Client: The target is a putative bacterial 3-methyladenine DNA glycosylase, with this sequence: MNHLFFRQDTVELARKLLGCLLIHRTPDGVAGGMIVETEAYVGAIDKACHAYRNRSERTEIMYHDGGYAYVYFIYGMHYCFNVVTGPEGEGNAVLIRALEPVIGLDLMRKRRRMNQLRNLCSGPGKVCQALDITKNEYGLDLCNADSPLRLIQYRYIPDAKIGASPRINVAYAGEAAAWPWRFYVKDNPYVSIIGS

My starting design is an 83-residue minibinder: RSLEDQIIFRDDDGDIDDELRSLFAIVYFLVPPSQKADFAKAIRKYLTPDGVLTRKSLRRFYDKYKKTFGAEEGFAELEQRLR

Here is the predicted structure of the unmutated complex.
Amino acid sequence: MNHLFFRQDTVELARKLLGCLLIHRTPDGVAGGMIVETEAYVGAIDKACHAYRNRSERTEIMYHDGGYAYVYFIYGMHYCFNVVTGPEGEGNAVLIRALEPVIGLDLMRKRRRMNQLRNLCSGPGKVCQALDITKNEYGLDLCNADSPLRLIQYRYIPDAKIGASPRINVAYAGEAAAWPWRFYVKDNPYVSIIGS
Amino acid sequence: RSLEDQIIFRDDDGDIDDELRSLFAIVYFLVPPSQKADFAKAIRKYLTPDGVLTRKSLRRFYDKYKKTFGAEEGFAELEQRLR
Repeated sequence: MNHLFFRQDTVELARKLLGCLLIHRTPDGVAGGMIVETEAYVGAIDKACHAYRNRSERTEIMYHDGGYAYVYFIYGMHYCFNVVTGPEGEGNAVLIRALEPVIGLDLMRKRRRMNQLRNLCSGPGKVCQALDITKNEYGLDLCNADSPLRLIQYRYIPDAKIGASPRINVAYAGEAAAWPWRFYVKDNPYVSIIGS
Repeated sequence: RSLEDQIIFRDDDGDIDDELRSLFAIVYFLVPPSQKADFAKAIRKYLTPDGVLTRKSLRRFYDKYKKTFGAEEGFAELEQRLR
């Protein structure tokens, strides 16, 4: 996938990234999983988006061309990994909320201190802990062939298998809280909230 | 450029095979950086003159090289889906 692919509409990309492999090479080994849950954030209109009327040192990467990594830390909780989307100058991203584990399962179990496969990557903080994604990956070019963190097309998810719902924990966002901008693979046990 | 962007992947009917491309890309990513040049040299022997790799050719490559380049998890995934 190249930068042109990531310039597409953010909501459409949140759907299209389902079934892609997110994979990270670290000194400890390689870990990766199939994306099963995403959320779209559009800075121009969305009060839930970090870039909504807010261009700062933290959110600067969101205004770059599509295809860069945006990683941030939620104080006292965990990291979240996002893919920057849309053309340069727009503050848009897709949050990767959950993976089905595929590569490096023993490494993920070690990092997560968890043996249960369904609990390795079933939430945005779990994704980052399982794959060892931290602020060190902020600003990585996900389209660079030499990048240790990449997205690879893996499985096709037909539209009939894609669920949509409001995003998680965005009640403060006014009307945007109701927008169906959370996407997930239906009947997949690795999503963060089953039955949504 | 990644190696999978330099190869044409086709199925048994001669159509573009995006699944085969994706499986190959996973294997190539898993090859340690120090071995990627040798991997590329080895796979080129399995391409047609037009740069095409087929399921049959990739299976032959797998059978010969599955333990050579440190990409065993990628090859295990490939084997399961090539059947």

How does it sit?

Consultant: All structures and outcomes here are computed, not measured. The binder's first helix lies against the target's strands. Its I26 rests on target L21, I152 and Y154, and its L30 on target V30 and I103. Binder F29 nestles among target I23, R25, V30, P148 and R150, and its backbone hydrogen-bonds to that R25. Around them, binder E4 and E77 form salt bridges with target R150 and R155 respectively, and binder R81 hydrogen-bonds to the backbone of target Y154.

Client: Rate F29L, L30T and E73K together as positive, negative or null for affinity.

Consultant: Strongly negative, by prediction. Leucine at 29 no longer reaches target V30, threonine at 30 loses target I103, and K73 gives up the glutamate's contacts with target I103 and G104. The smaller side chains probably leave a hydrophobic patch poorly covered. The starting design remains the baseline.

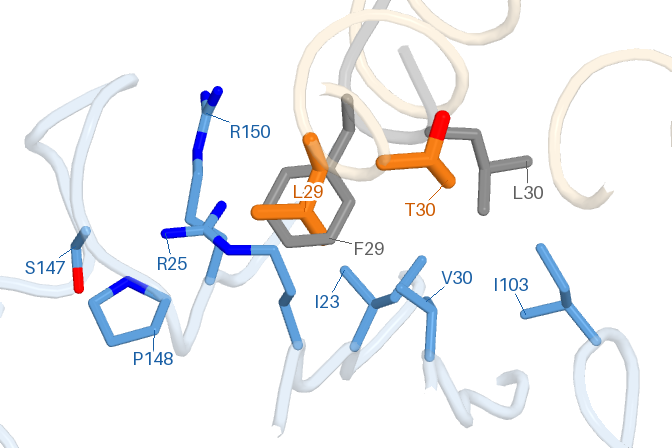
F29L and L30T near target I23, R25, V30 and I103, with old side chains gray, new ones orange and target residues blue. Each close-up shows one of several predicted models, with close polar atoms joined by dashes; a bond that most other predictions lack is treated as absent in the text.

Client: What's the effect of K36R with E77S?

Consultant: Positive, in the model. The lysine had no stable partner, whereas R36 forms a salt bridge with target D146, despite lying near positively charged target R25. Binder Y28 also gains a hydrogen bond to that aspartate. These gains may outweigh position 77 letting go of target Y154 and R155. This mutant becomes the baseline.

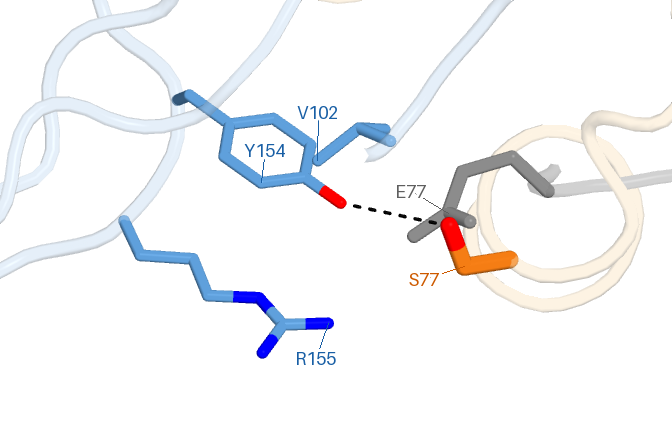
E77S beside target V102, Y154 and R155.

Client: Does S34D with E72D strengthen the binder's hold?

Consultant: No, predicted binding stays roughly where it was. Neither position engages the target before or after, which may be why aspartates are tolerated. The baseline stands.

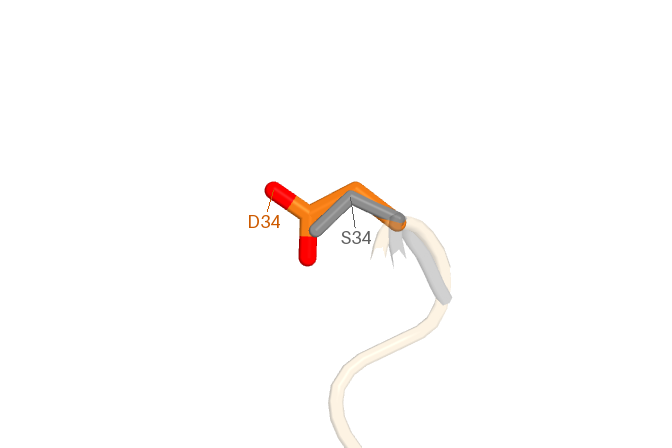
S34D, with no target residue near enough to draw.

Client: How would you rate I26T, P33D and S77A?

Consultant: Very negative, most likely. The model cannot place this mutant reliably, so its contacts are unknown. In the baseline, I26 lies against target L21 and I152, and P33 against target R25. More polar replacements plausibly spoil that packing.

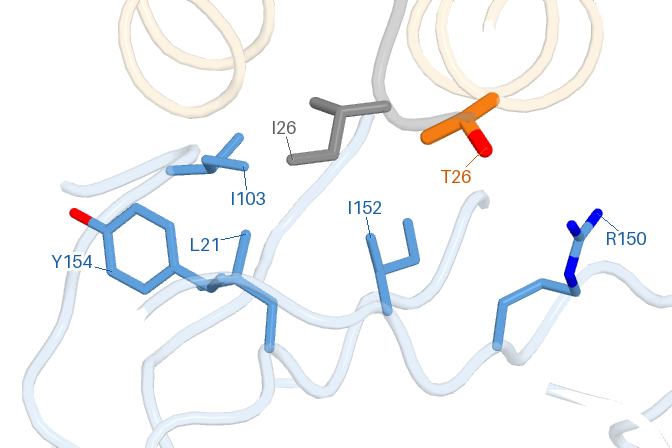
I26T among target L21, I103, I152 and Y154.

Client: And the effect of E4Y, A25Q and I26V?

Consultant: A large predicted loss. Tyrosine at 4 touches target A145 but trades the salt bridge with target R150 for a hydrogen bond. Q25 meets target I152, as the alanine did. Valine, one carbon shorter than isoleucine, loses target L21, suggesting that position 26 needs reach as well as hydrophobicity.

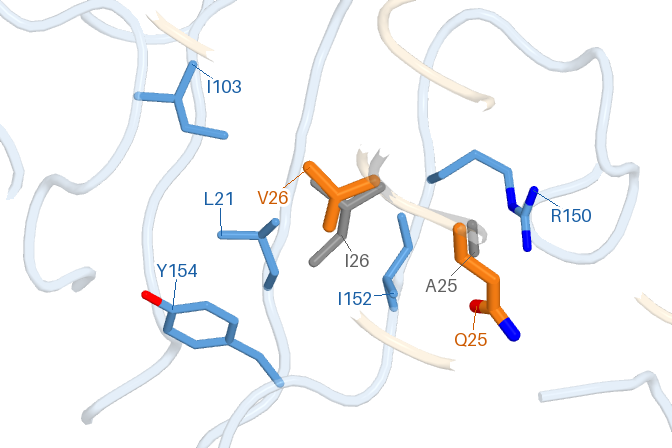
I26V and A25Q near target L21, R150 and I152.

Client: Do F29A, L30D and R36H tighten binding?

Consultant: No, it is expected to be much weaker, and no dependable pose emerges. The substitutions remove F29's broadly packed ring, put a charge where leucine met target V30, and replace the arginine paired with target D146. Any of these could be responsible.

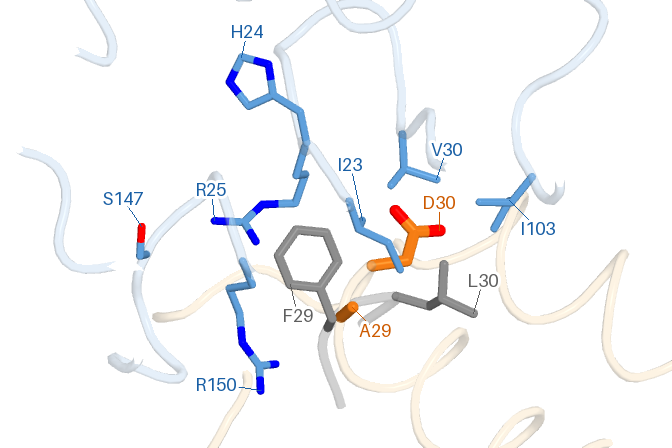
F29A and L30D by target I23, R25, V30 and I103.

Client: Positive, negative or null for E4N, V31N and R81P?

Consultant: Sharply negative, the model says. N4 loses the salt bridge to target R150, while position 31 only grazes target R25 either way. Proline gives up R81's packing and hydrogen bond with target Y154, and may disturb its own helix. Binder I26 also slips off target I152.

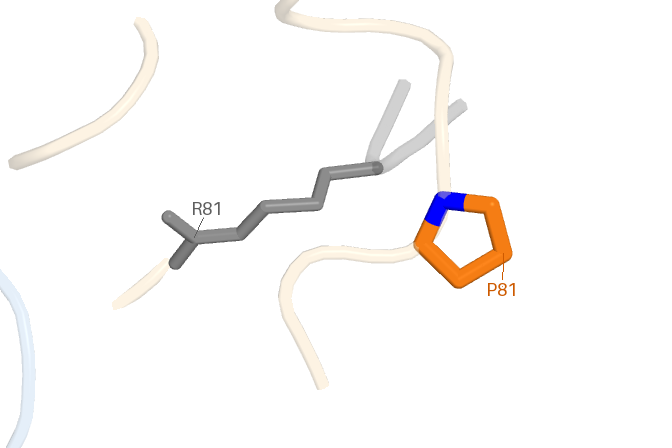
R81P, with the old binder overlaid on the new pose and no target residue close enough to show.

Client: What do E73D and S77V do, briefly?

Consultant: Predicted binding falls a long way. Position 73 stays marginal, and V77 gains packing on target I103. However, the hydrogen bonds from binder Y28 to target D146 and from the binder's L30 backbone to target R25 disappear. The local contacts don't explain those more distant losses.

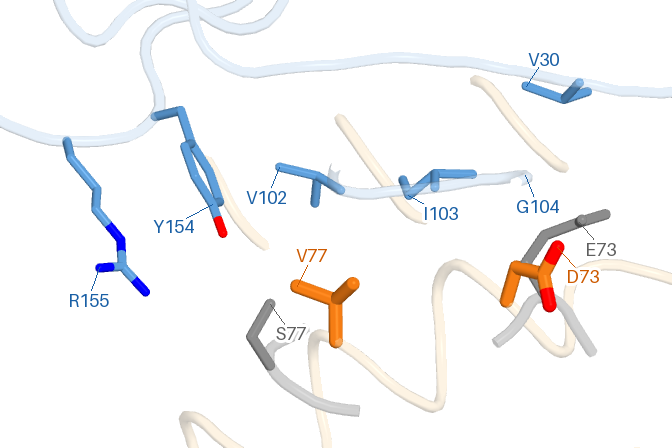
E73D and S77V near target I103, G104, Y154 and R155.

Client: Is the hold stronger with F29S, L30F and R81E?

Consultant: No, the prediction is far weaker, with no trustworthy pose. Serine is too small to fill F29's space, and a ring at 30 may be a poor substitute for leucine against target V30. Glutamate also cannot donate the arginine's hydrogen bond to the backbone of target Y154.

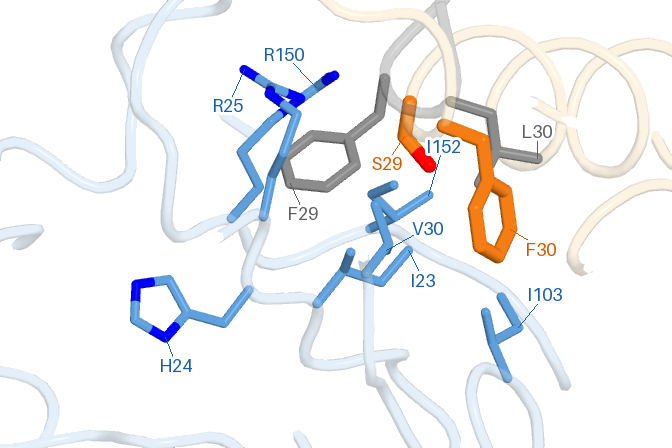
F29S and L30F beside target I23, R25, V30 and R150.

Client: Rate S34D, E73Q and S77D for affinity.

Consultant: Positive, most likely. D34 stays clear of the target, and Q73 just brushes target I103, as the glutamate did. Where serine had no partner, D77 hydrogen-bonds to target Y154 and forms a salt bridge with target R155. That restores interactions the original glutamate made, now alongside binder R36, and is the likeliest explanation. This is the new baseline.

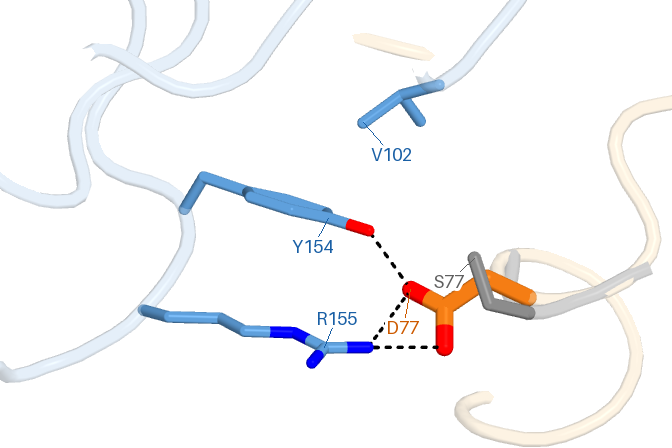
S77D facing target V102, Y154 and R155.

Client: P33W, R36S and R81G?

Consultant: Negative, and heavily so in the model. Tryptophan still lies on target R25, as proline did, but S36 loses target D146 and G81 loses target Y154. Binder Y28 also leaves target A145 and D146. The two arginines may help secure opposite edges of the interface.

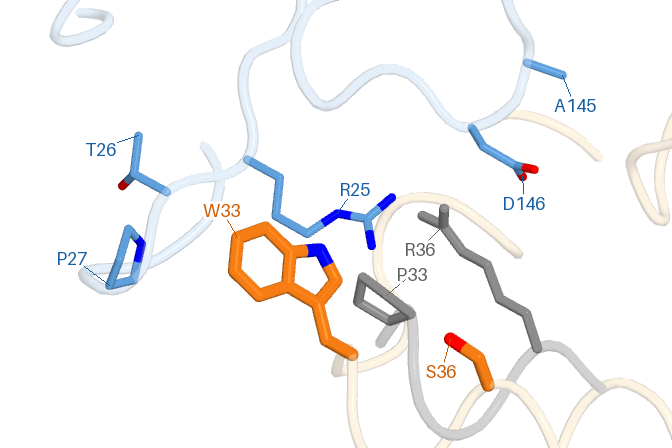
P33W and R36S near target R25, A145 and D146.

Client: Does L30M with R81Y improve the grip?

Consultant: No, computed binding is much weaker. Methionine keeps leucine's packing on target V30 and I103, but the backbone hydrogen bond to target R25 goes, and Y81 finds no lasting partner. The binder shifts, taking its Y28 off target A145 and D146. Preserving hydrophobic character at 30 does not seem enough to keep this mutant seated.

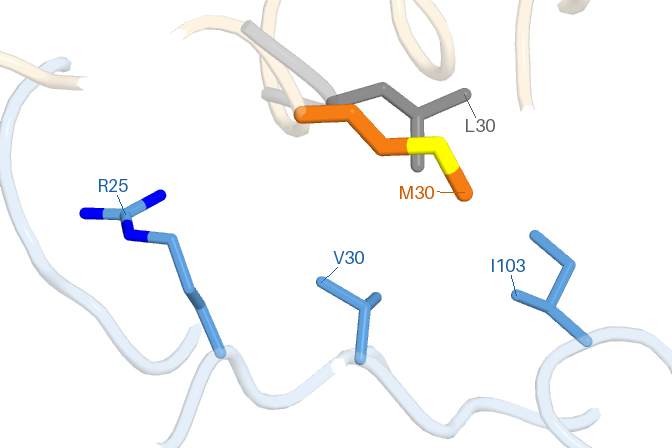
L30M next to target R25, V30 and I103.

Client: Where would you put E4W with F29Y?

Consultant: Far on the negative side, by prediction. W4 touches target A145 but loses the salt bridge to target R150. Y29 adds hydrogen bonds to the backbones of target R25 and P148, yet loses packing on target H24 and V30. Accommodating the hydroxyl may cost the ring its fit, though W4 could share the blame.

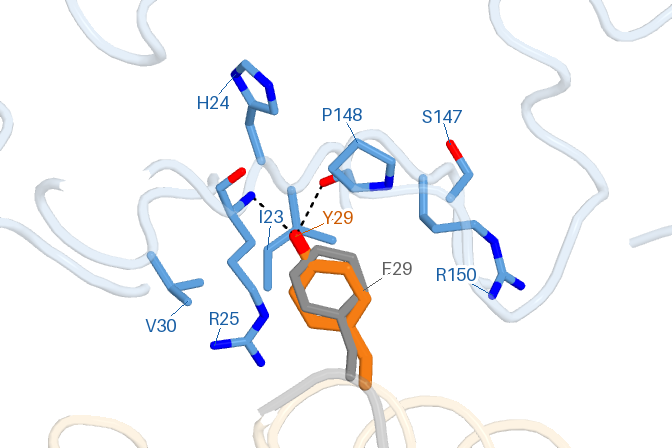
F29Y among target I23, H24, R25, V30 and P148.

Client: What's the effect of F29L with P32D?

Consultant: Strongly negative for modelled binding. Leucine retains target I23, R25 and P148 but misses H24, V30 and R150. Position 32 hardly meets the target either way, although losing proline could loosen the loop. As with the earlier F29L mutant, leucine appears too small for this site.

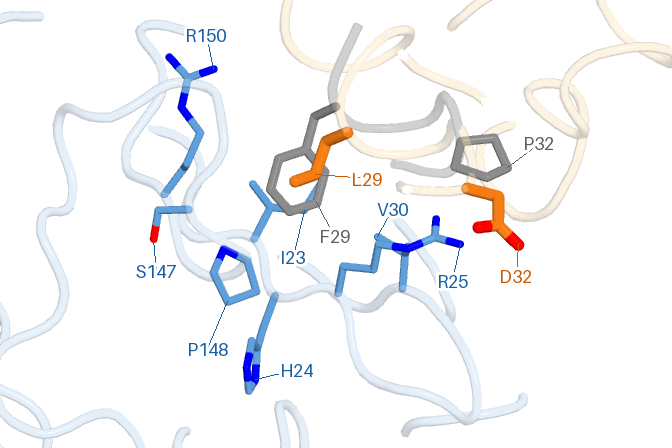
F29L and target I23, H24, R25, V30, P148 and R150.

Client: Do Y28K and F75S make it hold more firmly?

Consultant: No, predicted binding drops steeply. Y28 lay on target A145 and hydrogen-bonded to target D146, and lysine does neither, despite a charge that might suit the aspartate. Serine abandons F75's packing on target V102, I103 and Y154. The binder shifts, plausibly because both aromatic supports are gone.

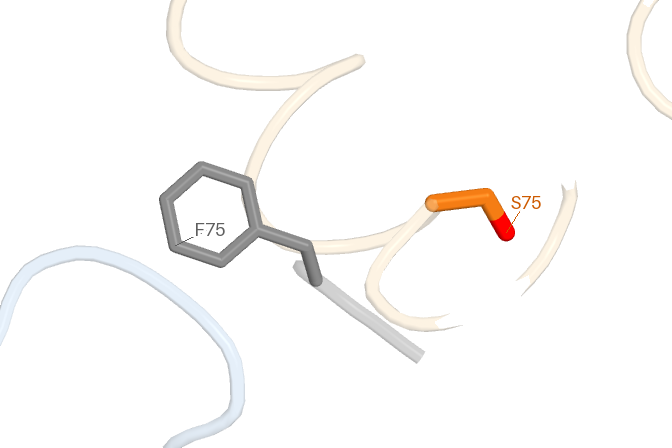
F75S, with the old binder superimposed on the new pose and no target residue within drawing range.

Client: Rate K41A, A71L and E72D.

Consultant: Positive, according to the prediction. None of these positions contacts the target before or after, so the effect is probably indirect. Binder F75 now reaches target L21, and binder A76 forms a backbone-to-backbone hydrogen bond with target V102. That loop may settle better, even though binder E4 loses target R150 and binder L30 loses target I103. All three substitutions join the baseline.

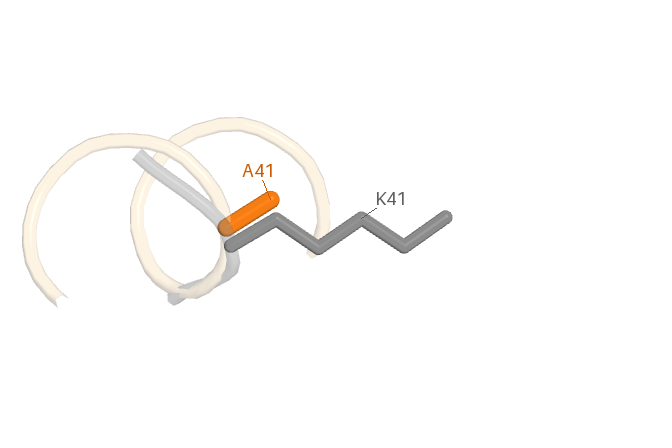
K41A, with no target residue close enough to appear.

Client: Y28H, D34S and F75M?

Consultant: Negative, in the model. Histidine only skims target A145 and D146, without tyrosine's hydrogen bond, and position 34 remains out of contact. Methionine keeps target V102, I103 and Y154 but misses L21, and binder A76 loses its backbone hydrogen bond. Both replacements seem only partial stand-ins for the original rings.

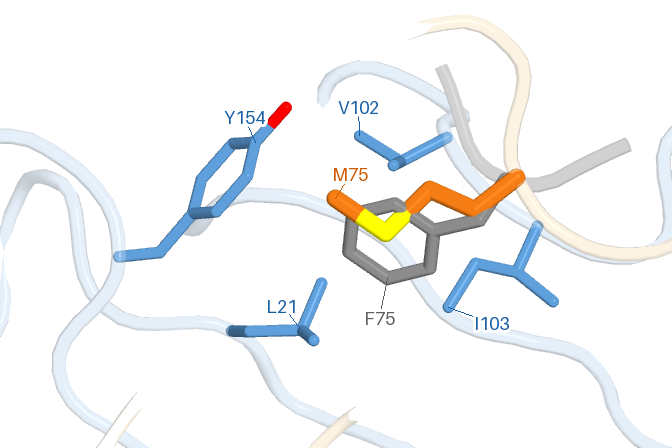
F75M against target L21, V102, I103 and Y154.

Client: Do F29S, L30F and R81E strengthen binding on this baseline?

Consultant: No, it is again predicted to be far weaker, though this time there is a pose to inspect. S29 keeps the backbone hydrogen bond to target R25 but packs only against target I23. F30 touches target V30, and E81 trades target Y154 for a salt bridge with target R155. Binder F75 loses target L21 and Y154. The new contacts apparently cannot repay so much lost packing.

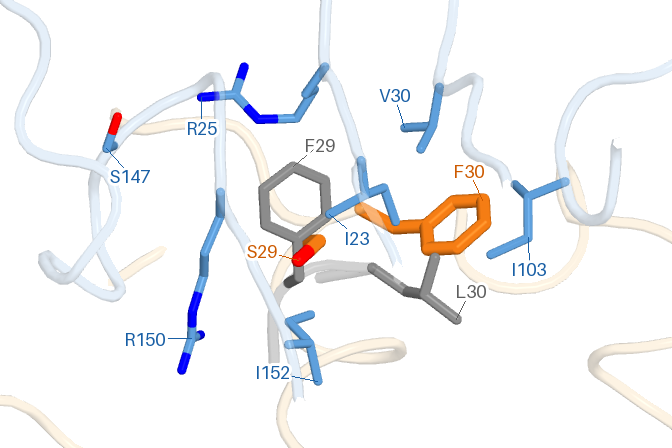
F29S and L30F near target I23, R25, V30 and I103.

Client: Which design comes out best overall?

Consultant: The one carrying S34D, K36R, K41A, A71L, E72D, E73Q and E77D. It is predicted to bind far better than the starting design, with a confidently modelled interface. Its sequence is: RSLEDQIIFRDDDGDIDDELRSLFAIVYFLVPPDQRADFAAAIRKYLTPDGVLTRKSLRRFYDKYKKTFGLDQGFADLEQRLR

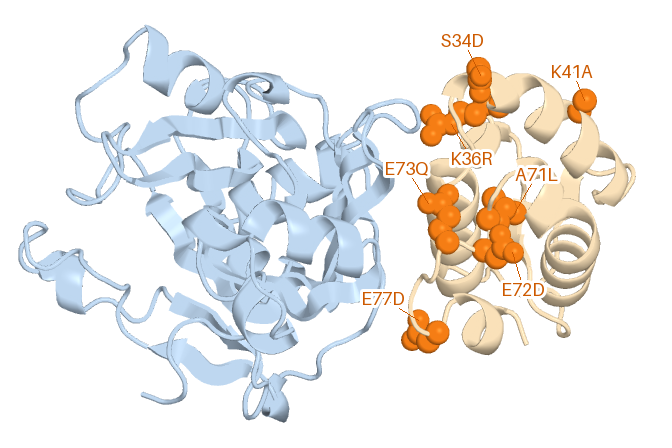
The final complex, with the target pale blue, the binder pale orange and side chains that differ from the start as orange spheres.

Client: So what does this target want from a binder?

Consultant: The predictions favor a hydrophobic centre with matched polar partners around it. In the centre, they favor phenylalanine at binder position 29, among target I23, H24, R25, V30, P148 and R150, and isoleucine at 26, against target L21 and I152. Leucine stays at 30, its backbone hydrogen-bonded to target R25, and proline at 33. Phenylalanine at 75 covers target L21, V102, I103 and Y154.

At one edge, they favor binder Y28 and R36, both engaging target D146. At the other, they favor binder D77 pairing with target Y154 and R155, and binder R81 holding the backbone of that tyrosine. Binder positions 34 and 72 tolerate aspartate, and the salt bridge from binder E4 appears dispensable.

They argue against shrinking the central side chains, making them polar, or giving up close packing for an extra hydrogen bond or salt bridge. Because every mutant combines substitutions, each of these positional preferences remains an inference.